# Designing a minibinder against a TetR family regulator

The target is a TetR family transcriptional regulator from Rhodobacterales.

Target sequence: MGSQAAYEVLNQDQHAPACHQAEEKRHVPQQARKRTKHEISRDKSISLIKDATTDLFIERGYHNCHIEAIARALGMTKGAVYHYFASKDEIILSLLQDIDTRIFEALDRVEGNSTPTATQRLLAFLHAQAAYAVQNPKAFTMLVLCSFSFAGDDSPVAECVRAIFERQETIIGEILAEGVASAEFARDIVPATLARSIVGAYAGNVVAWQRSGFDPAVGRALVAELRAMILARIRPT

Starting binder sequence: SEEEYRAEMRELKRLAREFKARLEKKGGTKLTVDELLQAFRILDFALFLNPDNEELARFTAYMISGDVERAIELAQFVIDLPD

The two are predicted to dock like this:
């Protein structure tokens, strides 16, 4: 589902770009309709191509992940893959747009009668990121690998990767700034810098977890340790 | 392994029962920071053992409120998970 109908929310002041997703029309019929057999078949083909691409990217790296190899893994011709995606980078961009959509969905729902403290918001955000990684280990690993493969590049893929990381940093930075302003957090925090450190540490934990073979006990311990380090850092002295 | 999974599930359920009992005895309707941390530890533990359980992801939103009732619901949900 490489939707290009991005809501312009990711190009607005307080949101990272939606990896150049096109704005989706939100005026489809009020009642959901079943997808046609053609739509299901197209969606299935797109999903298979994206999954094969993710696997090959993780296994071989960006430079050795070729359309021919993707096609061969699926028993498709190169032409059949090109029917859906004009290039390897378009497949990767579509995958990143899925990640951008999924990684922030859980954070859009804040319900209840009370205003959460900055501590509550920070802990919830950290948990949501961990939940996403646990449920989508390959996708998040690919995001981390893309940050190295496209470093210093000006392509749409590079911009999308930067936007995803910057959005995480902005959200955490705003929570930290709020906590500092209210004296809930230590006053010596530089919110933008600490936010970058937290996002970096989280990405590093994904790498460490991948090295363990995604061992659940290792993953759980890494989340707990990072949370403890962050709480110790933010506590007023 | 299957035996390791069952042992971890028993430990998780033990922690959830203990947490639920503590919350049922406390005064007030809001979690302390330490109680919220424990709720997220239980949720993390459950999620790492059962990553395909979509209901667990929904509890993240519930925990944002910091409500004791929502944390009791989480603990009960974990207690009721299949062995």
């Amino acid at each position: 589902m490489g939707s290009q109908a991005a809501y312009e929310v990711l190009n607005q002041d307080q949101h990272a770009p939606a990896c150049h997703q096109a704005e989706e029309k939100r005026h489809v019929p009020q009642q959901a309709r079943k997808r046609t057999k053609h739509e299901i078949s197209r969606d299935k083909s797109i999903s298979l191509i994206k999954d094969a691409t993710t696997d090959l990217f993780i296994e071989r790296g960006y430079h050795n992940c070729h359309i021919e190899a993707i096609a061969r893994a699926l028993g498709m011709t190169k032409g059949a893959v090109y029917h859906y995606f004009a290039s390897k980078d378009e497949i990767i961009l579509s995958l990143l747009q899925d990640i951008d959509t999924r990684i922030f969905e859980a954070l859009d729902r804040v319900e209840g009668n009370s205003t959460p403290t900055a501590t509550q918001r920070l802990l919830a955000f950290l948990h949501a990121q961990a939940a996403y990684a646990v449920q989508n280990p390959k996708a998040f690993t690919m995001l981390v690998l893309c940050s190295f493969s496209f470093a210093g590049d000006d392509s749409p893929v590079a911009e999308c990767v930067r936007a995803i990381f910057e959005r995480q940093e902005t959200i955490i930075g705003e929570i930290l700034a709020e906590g500092v302003a209210s004296a809930e957090f230590a006053r010596d925090i530089v919110p933008a810098t600490l936010a970058r450190s937290i996002v970096g540490a989280y990405a590093g934990n994904v790498v460490a977890w991948q090295r363990s073979g995604f061992d659940p006990a290792v993953g759980r311990a890494l989340v707990a340790e990072l949370r403890a380090m962050i709480l110790a850092r933010i506590r007023p002295t | 392994s299957e035996e390791e999974y069952r042992a971890e599930m028993r430990e998780l359920k033990r922690l959830a029962r203990e947490f639920k009992a503590r919350l049922e005895k406390k005064g007030g309707t809001k979690l302390t920071v330490d109680e919220l941390l424990q709720a997220f530890r239980i949720l993390d533990f459950a999620l790492f053992l059962n990553p395909d359980n979509e209901e667990l992801a929904r509890f993240t939103a519930y925990m944002i409120s910091g409500d004791v009732e929502r944390a009791i619901e989480l603990a009960q949900f974990v207690i009721d998970l299949p062995d």

All structures and effects on binding described here are a prediction model's estimates, presumably sensible but not measured.

## Trial 1: F45E

Phe45, in the binder's second helix, rests against the target's Arg220. How does glutamate here compare with the reference, the best design so far and for now the starting sequence?

Prediction: F45E is predicted to destabilize the complex greatly and is dropped. No reliable binding arrangement emerges, so contacts cannot explain the loss. A charge opposite to that of a nearby arginine does not guarantee a gain.

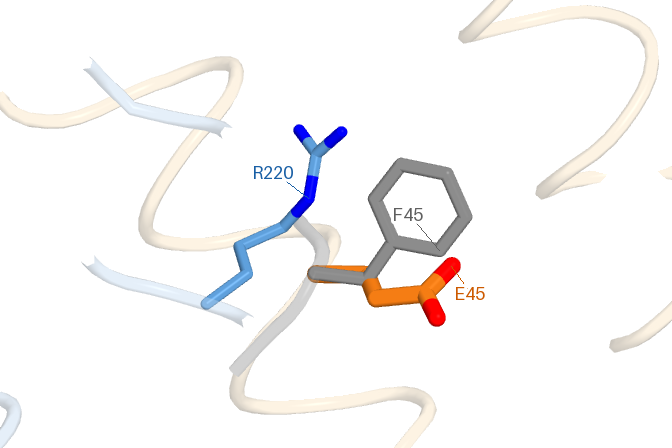
F45E beside target Arg220, with the old side chain in gray, the new one in orange and the target residue in blue. Only one of the repeated predictions is pictured each time, with dashes for its possible hydrogen bonds; some don't hold up in repeat predictions, and the text doesn't count them.

## Trial 2: F40Y

Phe40, also in the binder's second helix, contacts target Leu123, Ala124 and His127. What does adding a hydroxyl to its ring do?

Prediction: Predicted affinity is higher, and F40Y enters the reference. Tyr40 lies against Leu123 and His127, while binder Asn53 gains a backbone hydrogen bond to target Gln135. Tyrosine may suit this partly polar patch by keeping the ring and adding a polar tip, though no hydrogen bond from that tip appears.

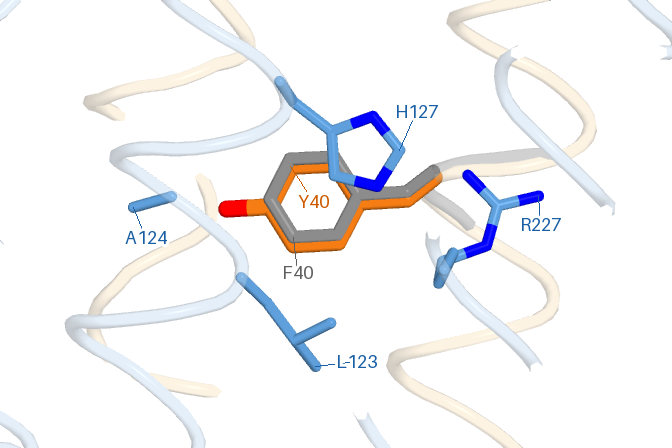
F40Y among target Leu123, Ala124, His127 and Arg227.

## Trial 3: L36F

One turn earlier, binder Leu36 sits against target Gln120 and Leu123. How does the larger phenylalanine fare?

Prediction: The replacement lowers predicted affinity, so Leu36 stays. Phe36 reaches the same partners and binder Ala61 gains contact with target Arg109, but binder Tyr40 loses Leu123. The rigid ring probably crowds its neighbor.

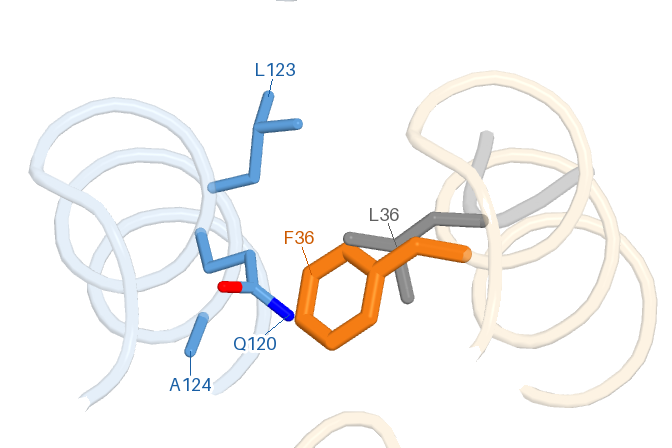
L36F with target Gln120, Leu123 and Ala124.

## Trial 4: L37A

Leu37 in the binder's second helix meets target Leu123, Arg227 and Leu231. What follows from trimming it to alanine?

Prediction: L37A is predicted to stabilize the complex greatly and is carried forward. Ala37 only grazes the former partners. Binder Leu47, Thr60 and Ala61 gain contacts with target Val134, Ala106 and Leu107, respectively, while binder Asn53 loses its bond to target Gln135. A small, helix-favoring residue may let the rest of the binder settle more closely.

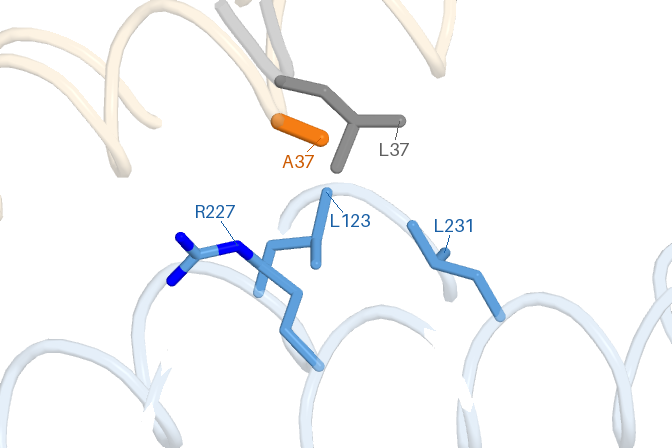
L37A facing target Leu123, Arg227 and Leu231.

## Trial 5: L43M

Binder Leu43, midway along the second helix, leans on target His127. Does a more flexible methionine make a difference?

Prediction: Predicted affinity is about the same, and the reference keeps Leu43. Met43 still touches His127, suggesting that either hydrophobic chain can serve. Binder Tyr40 gains target Arg227, while binder Thr60 loses target Ala106 and Ala128, and binder Ala61 loses target Leu107.

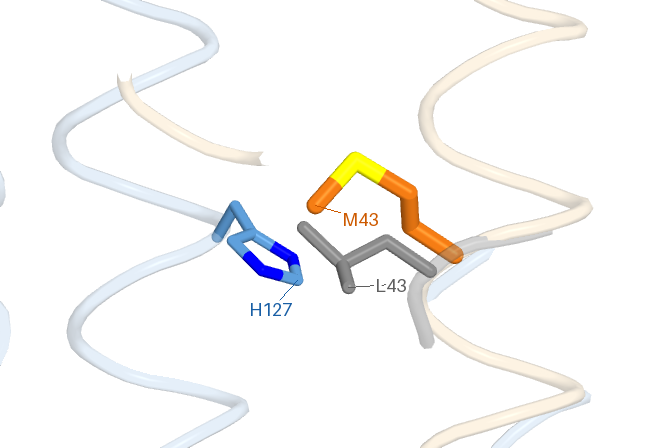
L43M next to target His127.

## Trial 6: F45D

Binder Phe45 still lies against target Arg220. With F40Y and L37A in place, what does aspartate do here?

Prediction: The complex is predicted to be about equally stable, so Phe45 remains. Asp45 touches Arg220 and forms a salt bridge with it. Losses elsewhere may offset this: binder Leu47 leaves target Val134, and binder Pro51 loses its backbone hydrogen bond to target Gln135. Negative charge alone evidently does not explain F45E, which differs in both side-chain length and background.

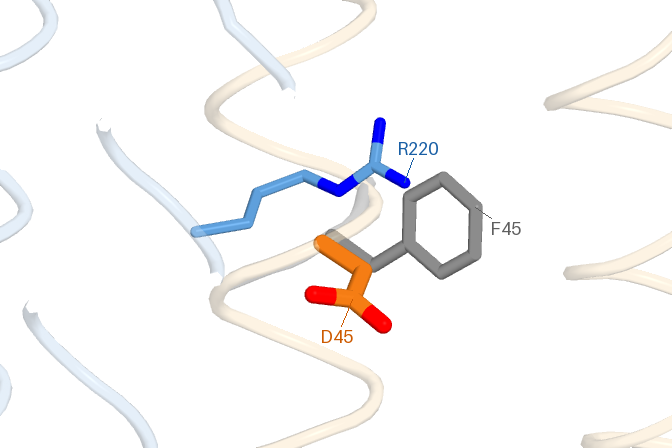
F45D beside target Arg220.

## Trial 7: R58D

Arg58 in the binder's third helix lies near another positive charge, target Arg109. What is the effect of reversing the binder's charge?

Prediction: There is little change in predicted affinity, and R58D is not adopted. Asp58 finds no lasting partner, and binder Thr60 and Ala61 between them lose target Ala106, Leu107 and Val110. Looser packing may cancel any relief from repulsion.

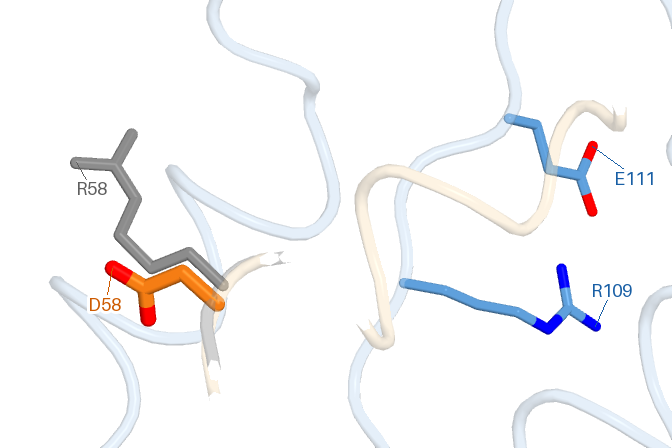
R58D with target Arg109 and Glu111.

## Trial 8: D34S

Asp34, near the start of the binder's second helix, just brushes target Arg235. How does a neutral serine compare?

Prediction: D34S is predicted to destabilize the complex and is set aside. Ser34 has no persistent target contact. Binder Ile64 gains contact with target Val110, but binder Leu47 loses target Val134. Aspartate may supply an attraction to Arg235 that needs no close contact, or help steady the start of its helix.

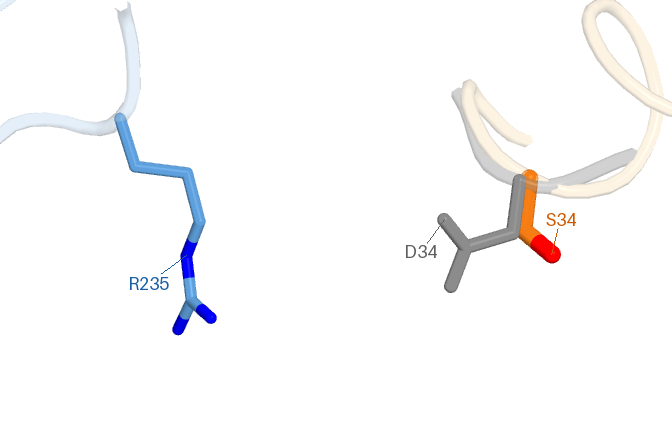
D34S near target Arg235.

## Trial 9: L36R, L43V and F48V

Along the binder's second helix, Leu36 contacts target Gln120 and Leu123, and Leu43 contacts target His127. Binder Phe48 nestles among target Val134, Trp209, Pro216, Gly219, Arg220 and Val223. What happens with arginine at 36 and valines at 43 and 48?

Prediction: Predicted affinity is far lower, and none of the replacements is kept. The binder can no longer be placed with confidence. Valine probably underfills the pocket around Phe48, and arginine brings charge to a packing position, but their separate effects are unknown.

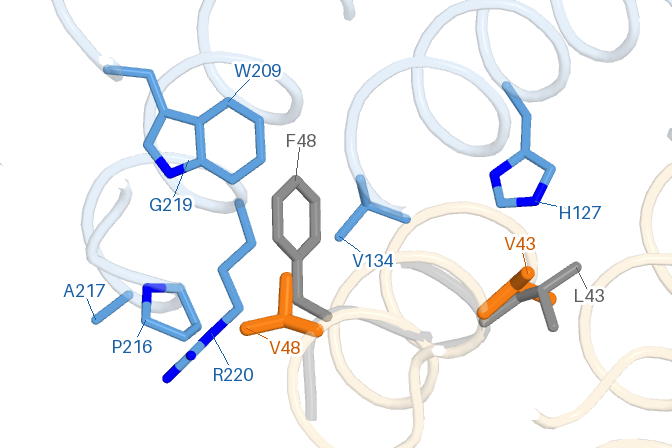
F48V and L43V, with the variant laid onto the earlier design's pose, near target His127, Val134, Trp209, Pro216 and Arg220.

## Trial 10: R70F

Arg70 in the binder's fourth helix makes only glancing contact with target Glu111. What does phenylalanine do in its place?

Prediction: A large destabilization of the complex is predicted, so Arg70 stays. Phe70 makes no sustained target contact. Binder Tyr40 trades target Ala124 for Arg227, and binder Ala61 loses target Leu107. Lost attraction to Glu111 may contribute, but the contacts hardly explain so large an effect.

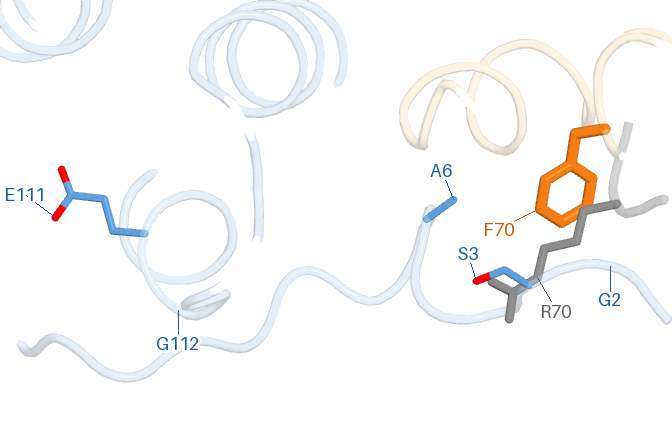
R70F with target Gly2, Ser3, Ala6, Glu111 and Gly112.

## Trial 11: D44Y

Asp44 in the binder's second helix forms a hydrogen bond with target His127 and a salt bridge with target Arg227. How does tyrosine compare?

Prediction: Predicted affinity falls sharply, and Asp44 is retained. Tyr44 hydrogen-bonds to the backbone of target His127 and Ala131 and lies against both, as well as Ala130 and Val223. Binder Lys30 also gains a hydrogen bond to target Ser114. However, the salt bridge disappears, and binder Tyr40, Leu43 and Thr60 lose target Ala124, His127 and Ala106, respectively. The new contacts apparently cannot repay the missing charge pair and disturbed packing.

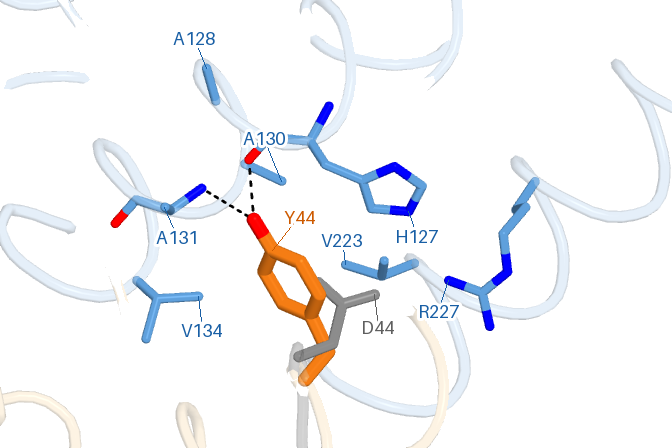
D44Y among target His127, Ala130, Ala131, Val223 and Arg227.

## Trial 12: E4R, D52H and Y62K

The binder's Glu4 (first helix), Asp52 (a loop) and Tyr62 (third helix) have no consistent contact with the target. What comes of changing them to arginine, histidine and lysine, respectively?

Prediction: Together they are predicted to stabilize the complex, and all three join the reference. Arg4 forms a salt bridge with target Asp215, while His52 and Lys62 find no regular partner. Binder Pro51 replaces Leu47 against target Val134, binder Ile64 gains target Val110 but loses Arg121, and binder Ala61 loses target Leu107. The new salt bridge is a plausible contributor, but no replacement is tested alone.

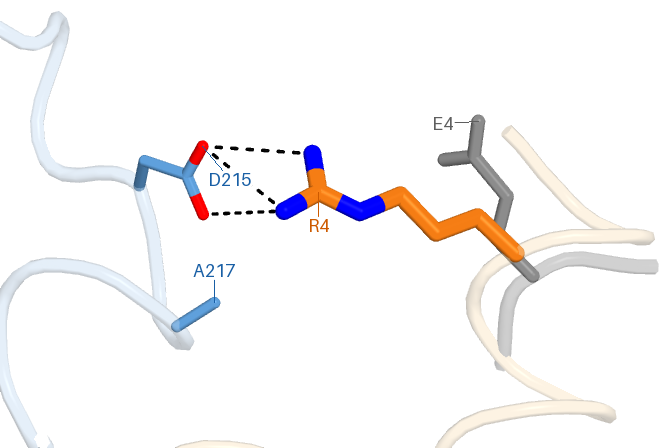
E4R near target Asp215 and Ala217.

## Trial 13: F48H

Binder Phe48 occupies the pocket lined by target Val134, Trp209, Pro216, Gly219, Arg220 and Val223. What happens when its ring becomes histidine's?

Prediction: F48H is predicted to destabilize the complex severely and is discarded. The binder adopts a different pose, in which His48 has no stable target contact. A smaller, more polar ring probably cannot anchor it in this largely hydrophobic pocket.

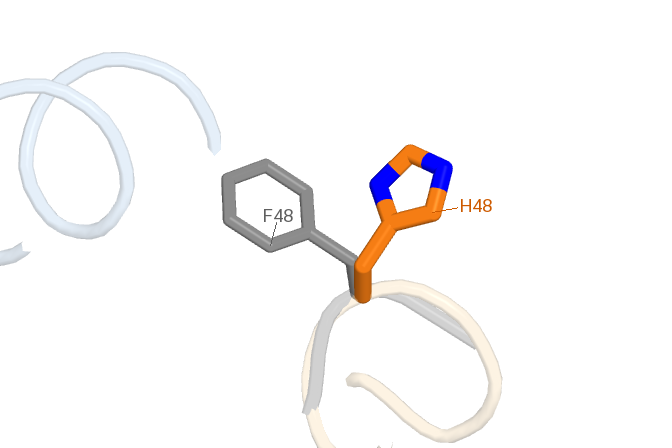
F48H, with the old binder laid onto the new pose and no target residue close enough to draw.

## Trial 14: E8D, L47D and F48N

Glu8 in the binder's first helix forms a salt bridge with target Arg220. In its second helix, Leu47 touches target Ala131 and Phe48 fills the pocket beside target Trp209. How do aspartates at 8 and 47 fare together with asparagine at 48?

Prediction: This combination has much lower predicted affinity, leaving the reference unchanged. No dependable pose is found. Polar groups likely suit these hydrophobic surfaces poorly, in line with F48H, and the shorter Asp8 may fall short of Arg220. The loss cannot be assigned to any one replacement.

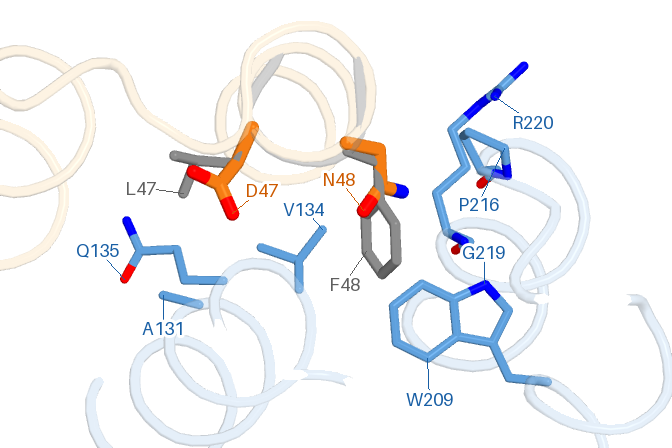
F48N and L47D, with the variant laid onto the earlier design's pose, near target Ala131, Val134, Gln135, Trp209 and Arg220.

## Trial 15: Y40I

In the reference, binder Tyr40 contacts target Leu123, Ala124 and His127. What is the effect of a branched, nonaromatic isoleucine?

Prediction: Predicted affinity is far lower, so Tyr40 stays. Ile40 touches target Leu123, His127 and Arg227, but binder Val33 loses target Leu231, and binder Thr60 loses target Ala106 and Ala128. Taken with F40Y, this suggests that tyrosine's shape and polar tip matter more than hydrophobicity alone.

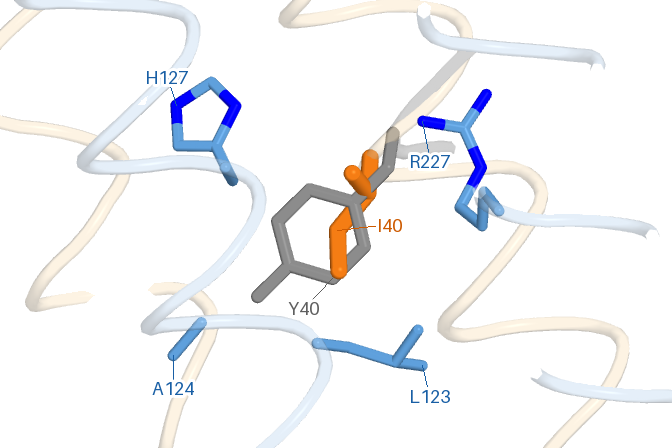
Y40I among target Leu123, Ala124, His127 and Arg227.

## Trial 16: E8A

Binder Glu8 pairs with the positive charge of target Arg220. What does alanine do at this first-helix position?

Prediction: E8A is predicted to destabilize the complex strongly and is not kept. Ala8 has no lasting target contact. Binder Arg4 also loses its salt bridge to target Asp215, and binder Val33 parts from target Leu231. Glu8 probably holds the first helix where Arg4 can reach its own partner.

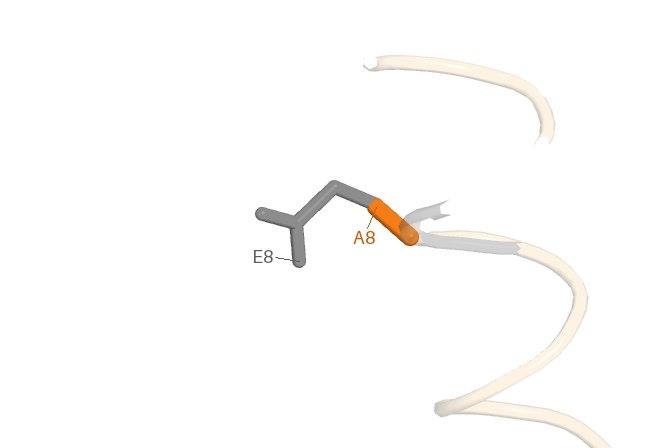
E8A, with the old binder laid onto the new pose and no target residue near enough to show.

## Trial 17: F45D

Binder Phe45 continues to rest on target Arg220. How does aspartate compare now that the reference includes E4R, D52H and Y62K?

Prediction: Predicted affinity is again essentially unchanged, and Phe45 remains. Asp45 keeps the contact with Arg220 and adds a salt bridge, with no changes elsewhere. The charge pair seems worth about as much as the ring's packing, perhaps because charged groups must shed water to meet.

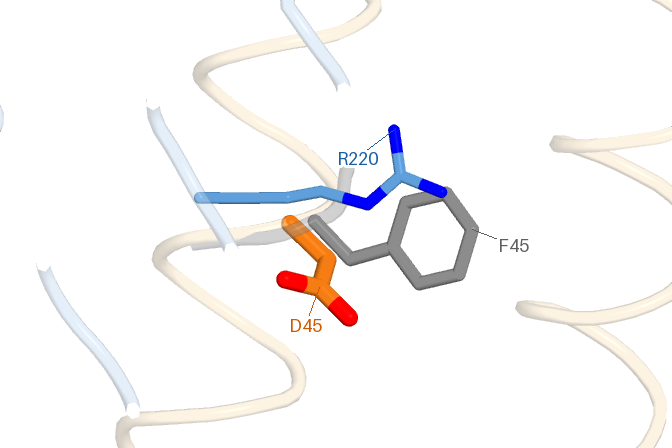
F45D alongside target Arg220.

## The resulting design and what the target favors

The best design comes from trial 12 and carries E4R, L37A, F40Y, D52H and Y62K. Its predicted affinity is far higher than that of the starting design, and its interface is modelled with confidence.

Final binder sequence: SEERYRAEMRELKRLAREFKARLEKKGGTKLTVDELAQAYRILDFALFLNPHNEELARFTAKMISGDVERAIELAQFVIDLPD

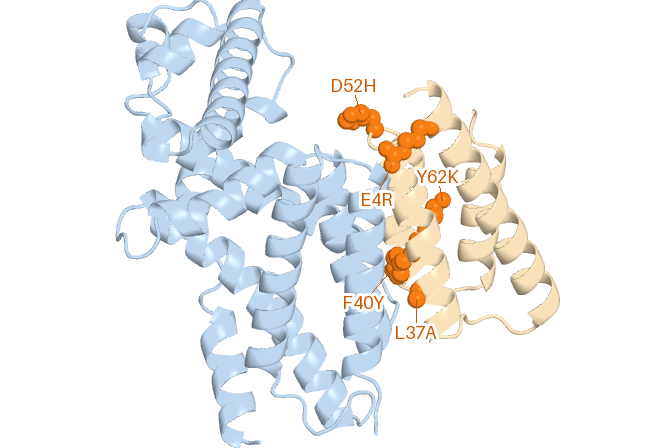
The whole final complex, with the target in pale blue, the binder in pale orange and side chains that differ from the start as orange spheres.

The predictions favor an interface built around the binder's second helix. It needs a large hydrophobic ring, Phe48, in the pocket beside target Trp209, Tyr40 against target Leu123 and His127, and a compact, acidic Asp44 bonded to target His127 and Arg227. Leucine is preferred to phenylalanine at binder position 36, and alanine to leucine at 37. Position 43 accepts leucine or methionine, and 45 accepts phenylalanine or aspartate. Binder Thr60 and Ile64 add packing from the third helix, though neither is varied.

Around this core, the predictions favor complementary charges, notably binder Glu8 opposite target Arg220 and possibly binder Arg4 opposite target Asp215. Binder Asp34 and Arg70 are worth keeping despite their faint contacts. The predictions argue against small or polar residues at binder position 48, isoleucine at 40, a bulky neutral ring at 44 and, at least in the starting background, glutamate at 45.